User: The target is a PemK family protein from Halobacteriales.

Target sequence: MDDAAGIGRGHVLWAADPFKRAADTERPFVVLNDETHPFSGEQWIATAVSTTPRPHALEITEQNWTHGTLPQRNHAYPWAIVSPRIETIEYVIGSVTNRFVDELVTEVGSYIGLDE

Starting binder: MKIIYELIAIDKKTGKEYVVVMDKETYKKLSEFFKKLQSGEASSSELKKLIKEIFKKHGVDLPDGRYIFIIRFSD

Co-folded model of the target and the binder:
């Protein structure tokens, strides 16, 4: 699970939220990509995480965390795809299981035109 | 199995890494602060201060700069 910056698939980032207008608004994101990303170590592919449950969001349960955790129940949003750059990342909070990421990537794929 | 908690600071400009090993109590304090960050009870700058204090207690004065902070677990 290593790349040049040590950040990879399954890591949960605390980073700037590109969807918010307010300066210094940060939130968690789940990294989907591995080191095959063409800009590995500089950019990632991730989905937003929120405490707000929504249809089709994947709840991150305690068993889904390999290391670390978030204070309340959180949900990964497969439709909320972002490409964080290293400048926007402040913390790596922890990581989730490969199984959880596989499920999340499957949902992301269905929304971007991959197999159903 | 005993878990080793590493706190890593990566300089965003240079990529240089600084690493310290935390005891479990320090990790728990840091973890609780992440909870406050997400709830809005604490700011990112307050958390950065805590992290820099942890490094200093372990003999590492982080240079001024922009960092990514990572907790790595190993057994």
């Amino acid at each position: 699970m290593d790349d040049a910056a040590g950040i990879g698939r399954g890591h949960v980032l605390w980073a700037a939220d590109p969807f918010k207008r307010a300066a210094d608004t940060e939130r968690p994101f789940v990294v989907l990509n591995d080191e095959t990303h063409p800009f590995s170590g500089e950019q990632w592919i991730a989905t937003a995480v929120s405490t707000t449950p929504r249809p089709h969001a994947l709840e991150i349960t305690e068993q889904n965390w390999t290391h670390g955790t978030l204070p309340q129940r959180n949900h990964a949003y497969p439709w909320a795809i972002v490409s964080p750059r290293i400048e926007t990342i402040e913390y790596v909070i922890g990581s989730v299981t490969n199984r959880f990421v596989d499920e999340l990537v499957t949902e992301v794929g269905s929304y971007i035109g991959l197999d159903e | 199995m005993k878990i080793i908690y590493e706190l890593i600071a990566i300089d965003k400009k240079t990529g240089k890494e600084y690493v310290v090993v935390m005891d479990k109590e320090t990790y728990k304090k840091l973890s609780e602060f992440f909870k406050k960050l997400q709830s809005g009870e604490a700011s990112s700058s307050e958390l950065k201060k805590l992290i820099k204090e942890i490094f200093k207690k372990h003999g590492v004065d982080l240079p001024d700069g922009r960092y990514i902070f990572i907790i790595r677990f190993s057994d």

Reply: All structures and binding effects here are computed predictions, not measurements.

User: Binder K48, in helix 2, forms a salt bridge with target E90. Is the K48A mutant predicted to be the better binder?

Reply: No, it is predicted comparable, so the starting design remains the incumbent. Alanine makes no lasting contact, but binder R66 now pairs with E90, which may compensate.

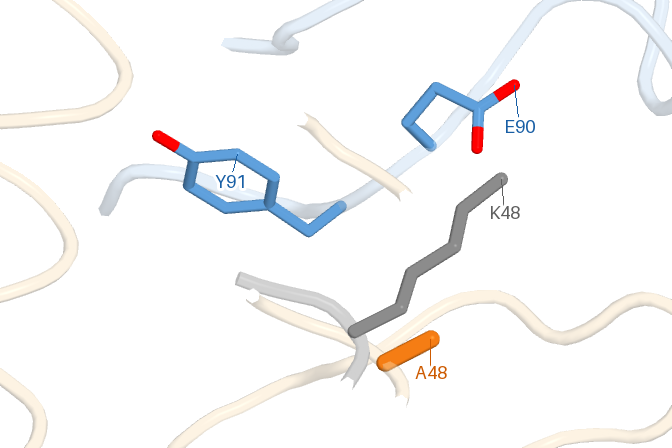
K48A beside target E90 and Y91, with the old side chain gray, the new one orange and target residues blue. Throughout, dashed lines are the polar contacts of just the one model drawn; the text goes by what most predictions agree on, which may be fewer bonds.

User: Binder L37 rests on target W14 and Y91, I70 on V92, and R72 has no regular partner. Does L37A+I70V+R72E hold the target more firmly?

Reply: Yes, more firmly in the predictions, and it becomes the incumbent. A37 only grazes W14, V70 keeps V92, and E72 hydrogen-bonds to target H67. Binder I71 gains backbone pairing with V92. Better anchoring of strand 3 may help, though no substitution is isolated.

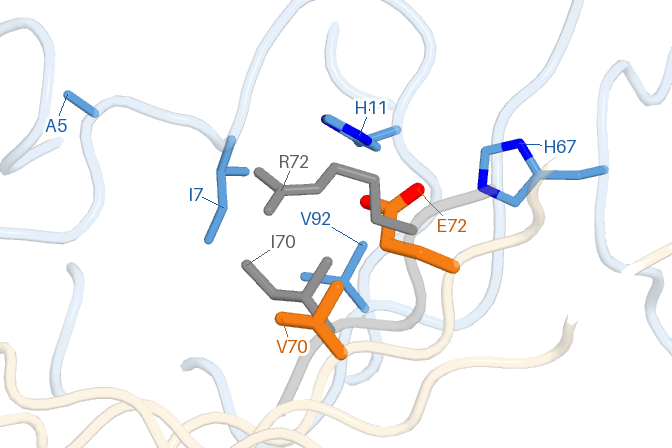
I70V and R72E with target A5, I7, H11, H67 and V92.

User: Binder S44 brushes target E26 and Y91, R66 hydrogen-bonds to E87's backbone, and I68 sits against I7, I86 and I89. Does S44A+R66Y+I68A leave binding intact?

Reply: No, predicted binding suffers badly, and no reliable arrangement of the complex emerges. Losing both arginine's hydrogen bond and isoleucine's hydrophobic bulk could be responsible.

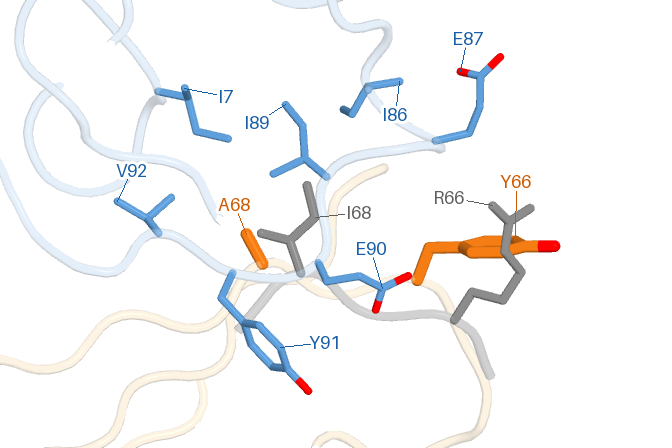
I68A and R66Y near target I7, I86, E87 and I89 through V92.

User: Binder F69, in strand 3, pairs its backbone with target E90 and V92 and leans on Y91. Is F69I going to bind worse?

Reply: Yes, it is predicted worse. Isoleucine keeps those contacts, but binder K48 loses its bridge to E90 and I68 leaves target I89. The flat ring may seat this region better than a branched side chain.

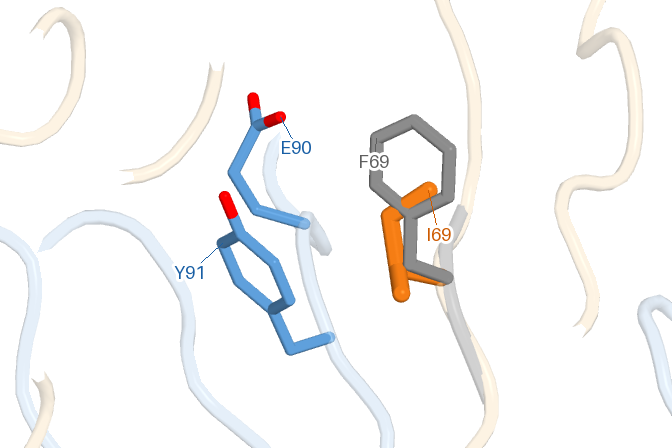
F69I beside target E90 and Y91.

User: Binder S39 has no regular partner, while F73 lies against target H67 and G68. Is S39N+F73H predicted to bind better?

Reply: Yes, and it takes over as incumbent. N39 hydrogen-bonds to target Q72, as does binder Q38. H73 stays on H67 and hydrogen-bonds to G68's backbone. Both substitutions plausibly satisfy polar groups in the target's loop.

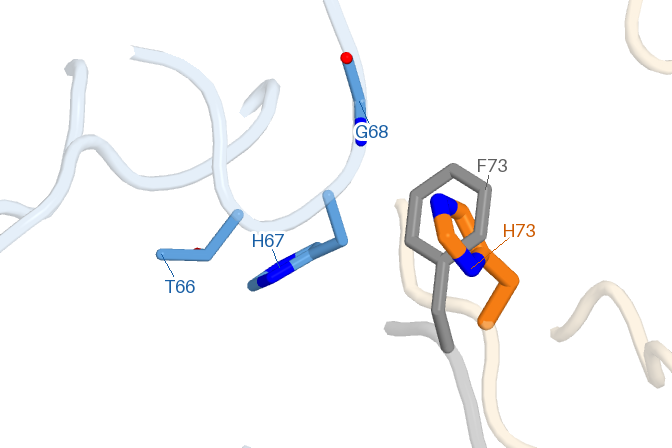
F73H with target T66, H67 and G68.

User: Binder K12 hydrogen-bonds to the backbone of target I86, E87 and I89 and bridges to E90; N39 bonds to Q72. Does K12Q+N39T grip more firmly?

Reply: No, far less firmly by prediction, with no trustworthy placement on the target. Lysine's charge probably suits those carbonyls and the nearby acid, but N39T may share the blame.

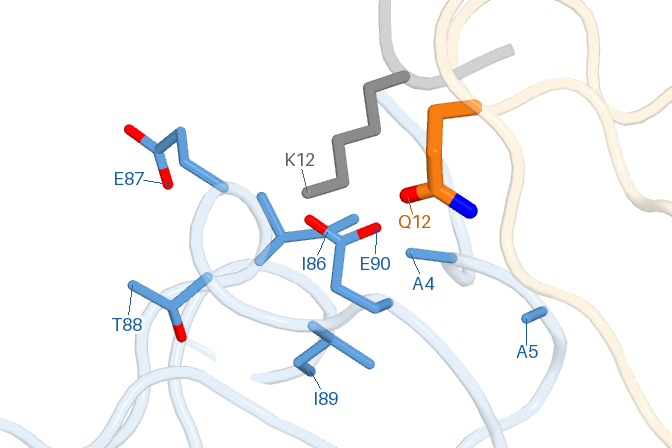
K12Q near target A4, A5 and I86 through E90.

User: Binder Y27 skims target G68 and T69, and I68 contacts I86 and I89. Does Y27K+I68V preserve binding?

Reply: No, modelled binding is greatly impaired. K27 finds no stable partner, V68 makes only glancing contacts, and binder I71 loses its pairing with target V92. Valine may underfill the hydrophobic patch, although neither mutant that shrinks I68 does so alone.

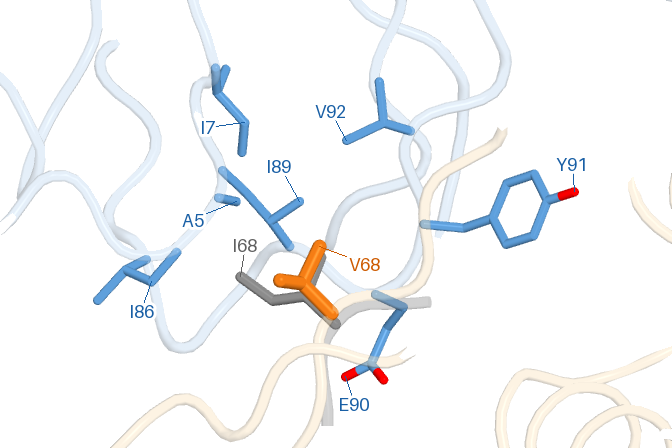
I68V among target A5, I7, I86 and I89 through V92.

User: Binder I10, in strand 1, has no persistent target contact in the incumbent. Will I10V bind worse?

Reply: No, it is predicted better and becomes the incumbent. V10 and binder I68 both settle against target A5. The smaller side chain may let the target's N-terminal segment come closer.

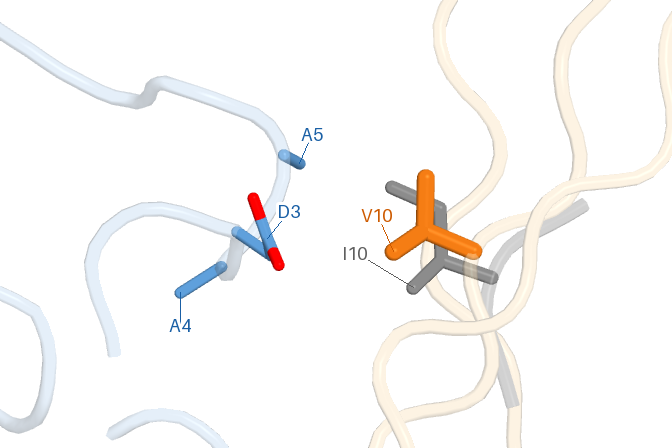
I10V beside target D3, A4 and A5.

User: Binder N39 bonds to target Q72, V70 touches V92, and I71 pairs with V92's backbone while contacting I93. Is N39Y+V70Y+I71V the better predicted binder?

Reply: No, it is predicted worse. Y39 lies on target T51 and Q72 without the hydrogen bond, and Y70 reaches A5 as well as V92. V71 loses its pairing and binder E72 its bond to target H67, so the added packing seems to come with a loosened strand.

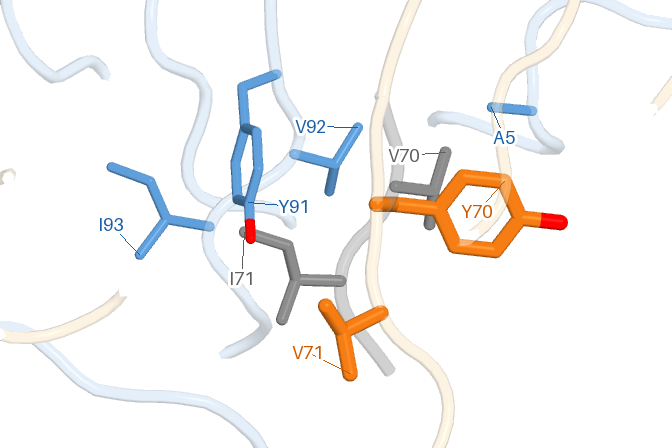
I71V and V70Y with target A5, Y91, V92 and I93.

User: Binder K35, in helix 1, lies along target P71 and Q72, and I71 meets V92 and I93. Does K35G+I71V bind more firmly?

Reply: No, less firmly in the predictions. G35 hardly reaches the loop, and V71 keeps its backbone pairing but loses I93. Both remove packing surface, and glycine may also destabilize the helix.

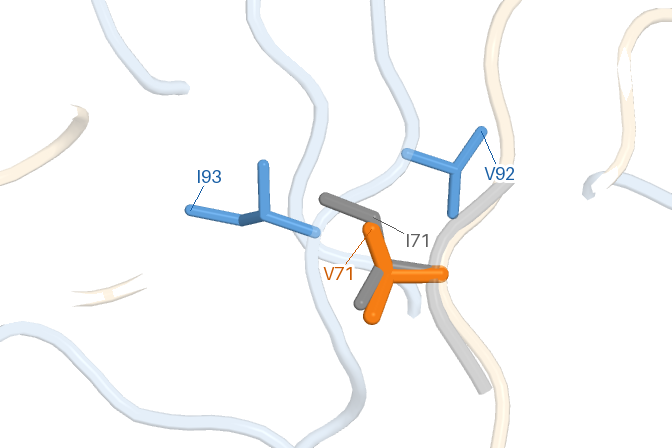
I71V beside target V92 and I93.

User: Binder S43 grazes target D24, while S44, in helix 2, contacts it and bonds to it through the backbone. Does S43R+S44Y leave binding intact?

Reply: No, the computed loss is large. R43 still only grazes D24. Y44 keeps D24 and adds target W14 and E26, while binder H73 loses its bond to target G68. The contacts don't readily explain so large a drop.

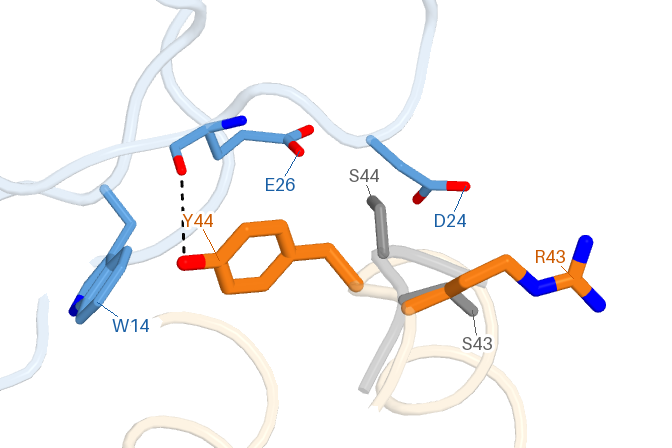
S44Y and S43R with target W14, D24 and E26.

User: Binder G15 has no regular partner and E32 brushes target P71. Q38 rests on W14 and T51 and hydrogen-bonds to Q72 and N74. Is G15A+E32I+Q38H going to bind worse?

Reply: Yes, it is predicted far worse. Neither A15 nor I32 engages the target. H38 packs more widely and keeps N74, but both it and binder N39 lack the Q72 bond. Glutamine's flexible amide may fit this polar network better, though the other substitutions could affect the binder's fold.

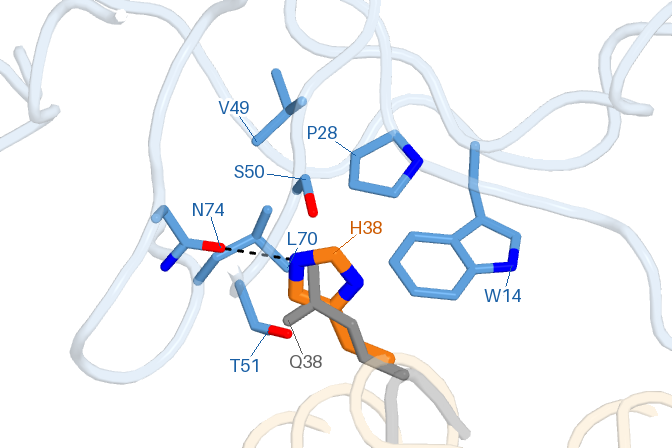
Q38H among target W14, P28, V49, S50, T51, L70 and N74.

User: Binder F34, in helix 1, nestles against target W14, Y91 and I93, and S43 skims D24. Is F34N+S43D predicted to bind better?

Reply: No, far worse. N34 hydrogen-bonds to Y91 and the backbone of target T69 but leaves W14 and I93; D43 merely brushes W14. A small amide is probably a poor replacement for a ring in this hydrophobic site, though S43D may contribute.

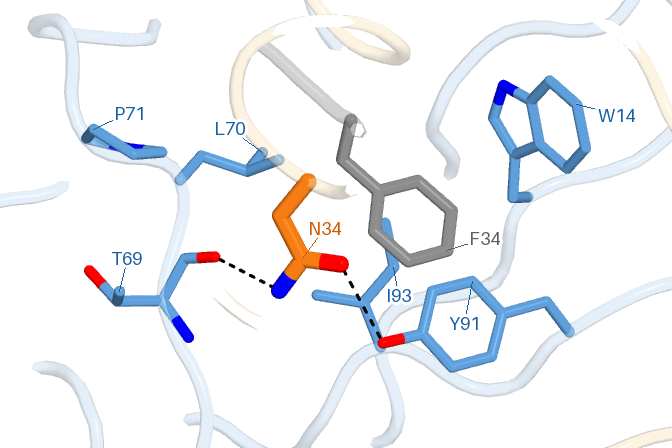
F34N with target W14, T69, L70, P71, Y91 and I93.

User: Binder S43 grazes target D24, and F69 pairs with E90 and V92 while resting on Y91. Does S43E+F69M hold on more firmly?

Reply: No, the predicted hold is weaker. E43 has no lasting partner, and M69 touches V92 but loses the backbone pairing and Y91. As with F69I, binder K48 loses E90, again suggesting that the ring helps position this region.

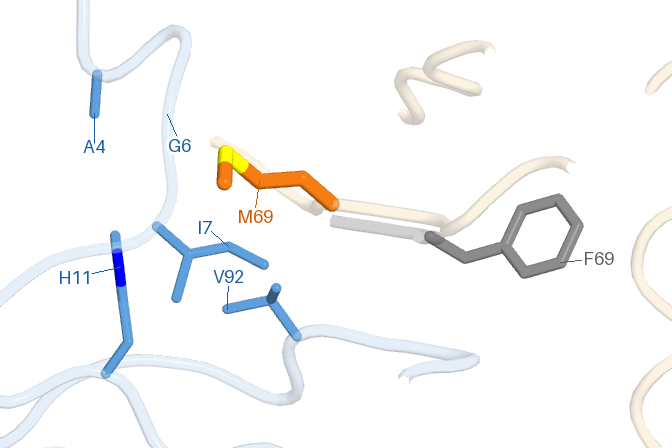
F69M near target A4, G6, I7, H11 and V92, with the old binder laid onto the new pose.

User: Binder S31, in helix 1, lightly touches target T69 and P71. Does S31N preserve binding?

Reply: No, predicted binding is impaired. N31 touches them just as lightly, but hydrogen bonds vanish between binder Q38 and target Q72 and between binder H73 and target G68. The larger side chain may nudge that loop.

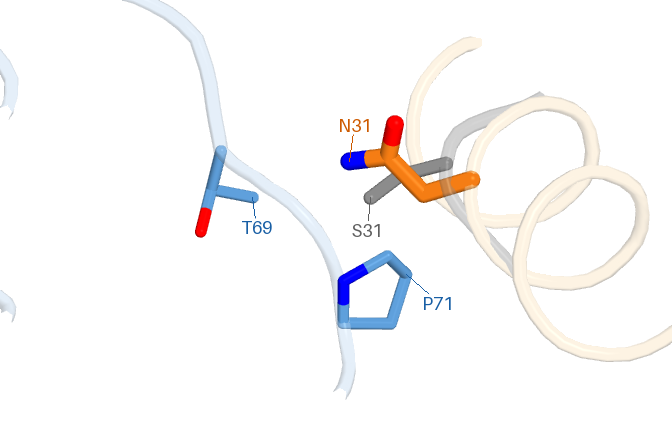
S31N beside target T69 and P71.

User: Binder A37 contacts target W14, and K48 bridges to E90. Will A37M+K48R bind worse?

Reply: No, it is predicted better and becomes the incumbent. M37 lies on W14, and R48 keeps the salt bridge while adding target Y91. Binder S44 hydrogen-bonds to Y91, and R66 also pairs with E90. Longer side chains may cover these aromatics better, but their effects aren't separated.

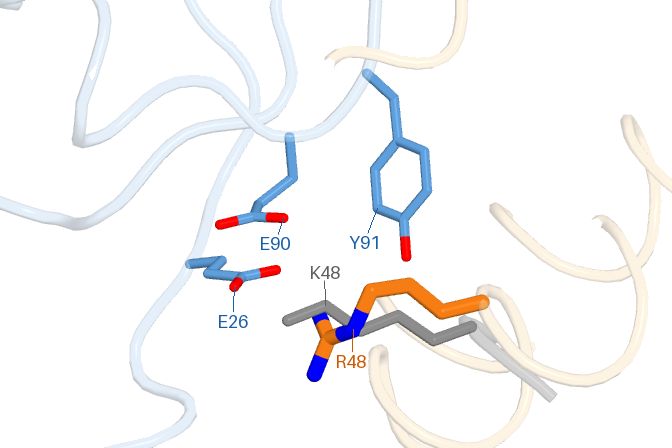
K48R with target E26, E90 and Y91.

User: Which design comes out best overall?

Reply: That last mutant, predicted to bind far better than the start, with a confidently modelled interface. It carries I10V, L37M, S39N, K48R, I70V, R72E and F73H.

Final binder: MKIIYELIAVDKKTGKEYVVVMDKETYKKLSEFFKKMQNGEASSSELRKLIKEIFKKHGVDLPDGRYIFVIEHSD

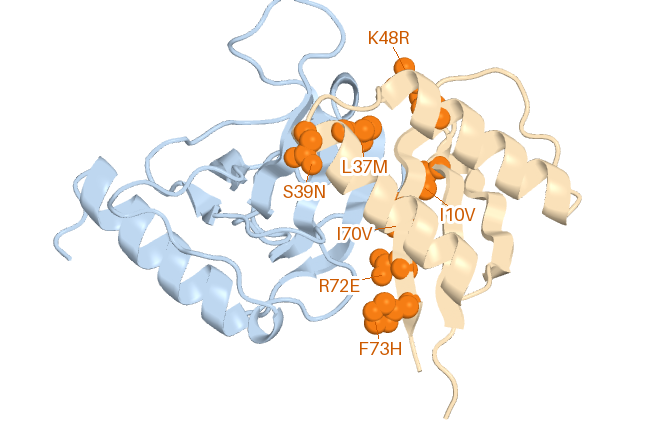
The whole final complex, with the target pale blue, the binder pale orange and side chains that differ from the start as orange spheres.

User: What does this target want from a binder?

Reply: The predictions favor a binder strand paired with the backbone of target E90 and V92, with phenylalanine at binder position 69 and isoleucine at 68 and 71. They favor hydrophobic cover for target W14, Y91 and I93, shared among binder F34, M37, L47 and I51, and a compact valine at 10 against target A5.

Around target E87 and E90 they favor positive charge from binder K12, R48 and R66, although the bridge from 48 is dispensable on its own. The target loop from H67 to N74 suits hydrogen-bonding partners: binder Q38, N39, E72 and H73.

The predictions argue against replacing F69 or enlarging S31. Less certainly, since these substitutions come in combinations, they disfavor shrinking I68 or I71, making position 34 polar, neutralizing K12, and placing charge at 43 or bulk at 44. Extra packing does not appear to repay lost backbone pairing or hydrogen bonds to the target's loop.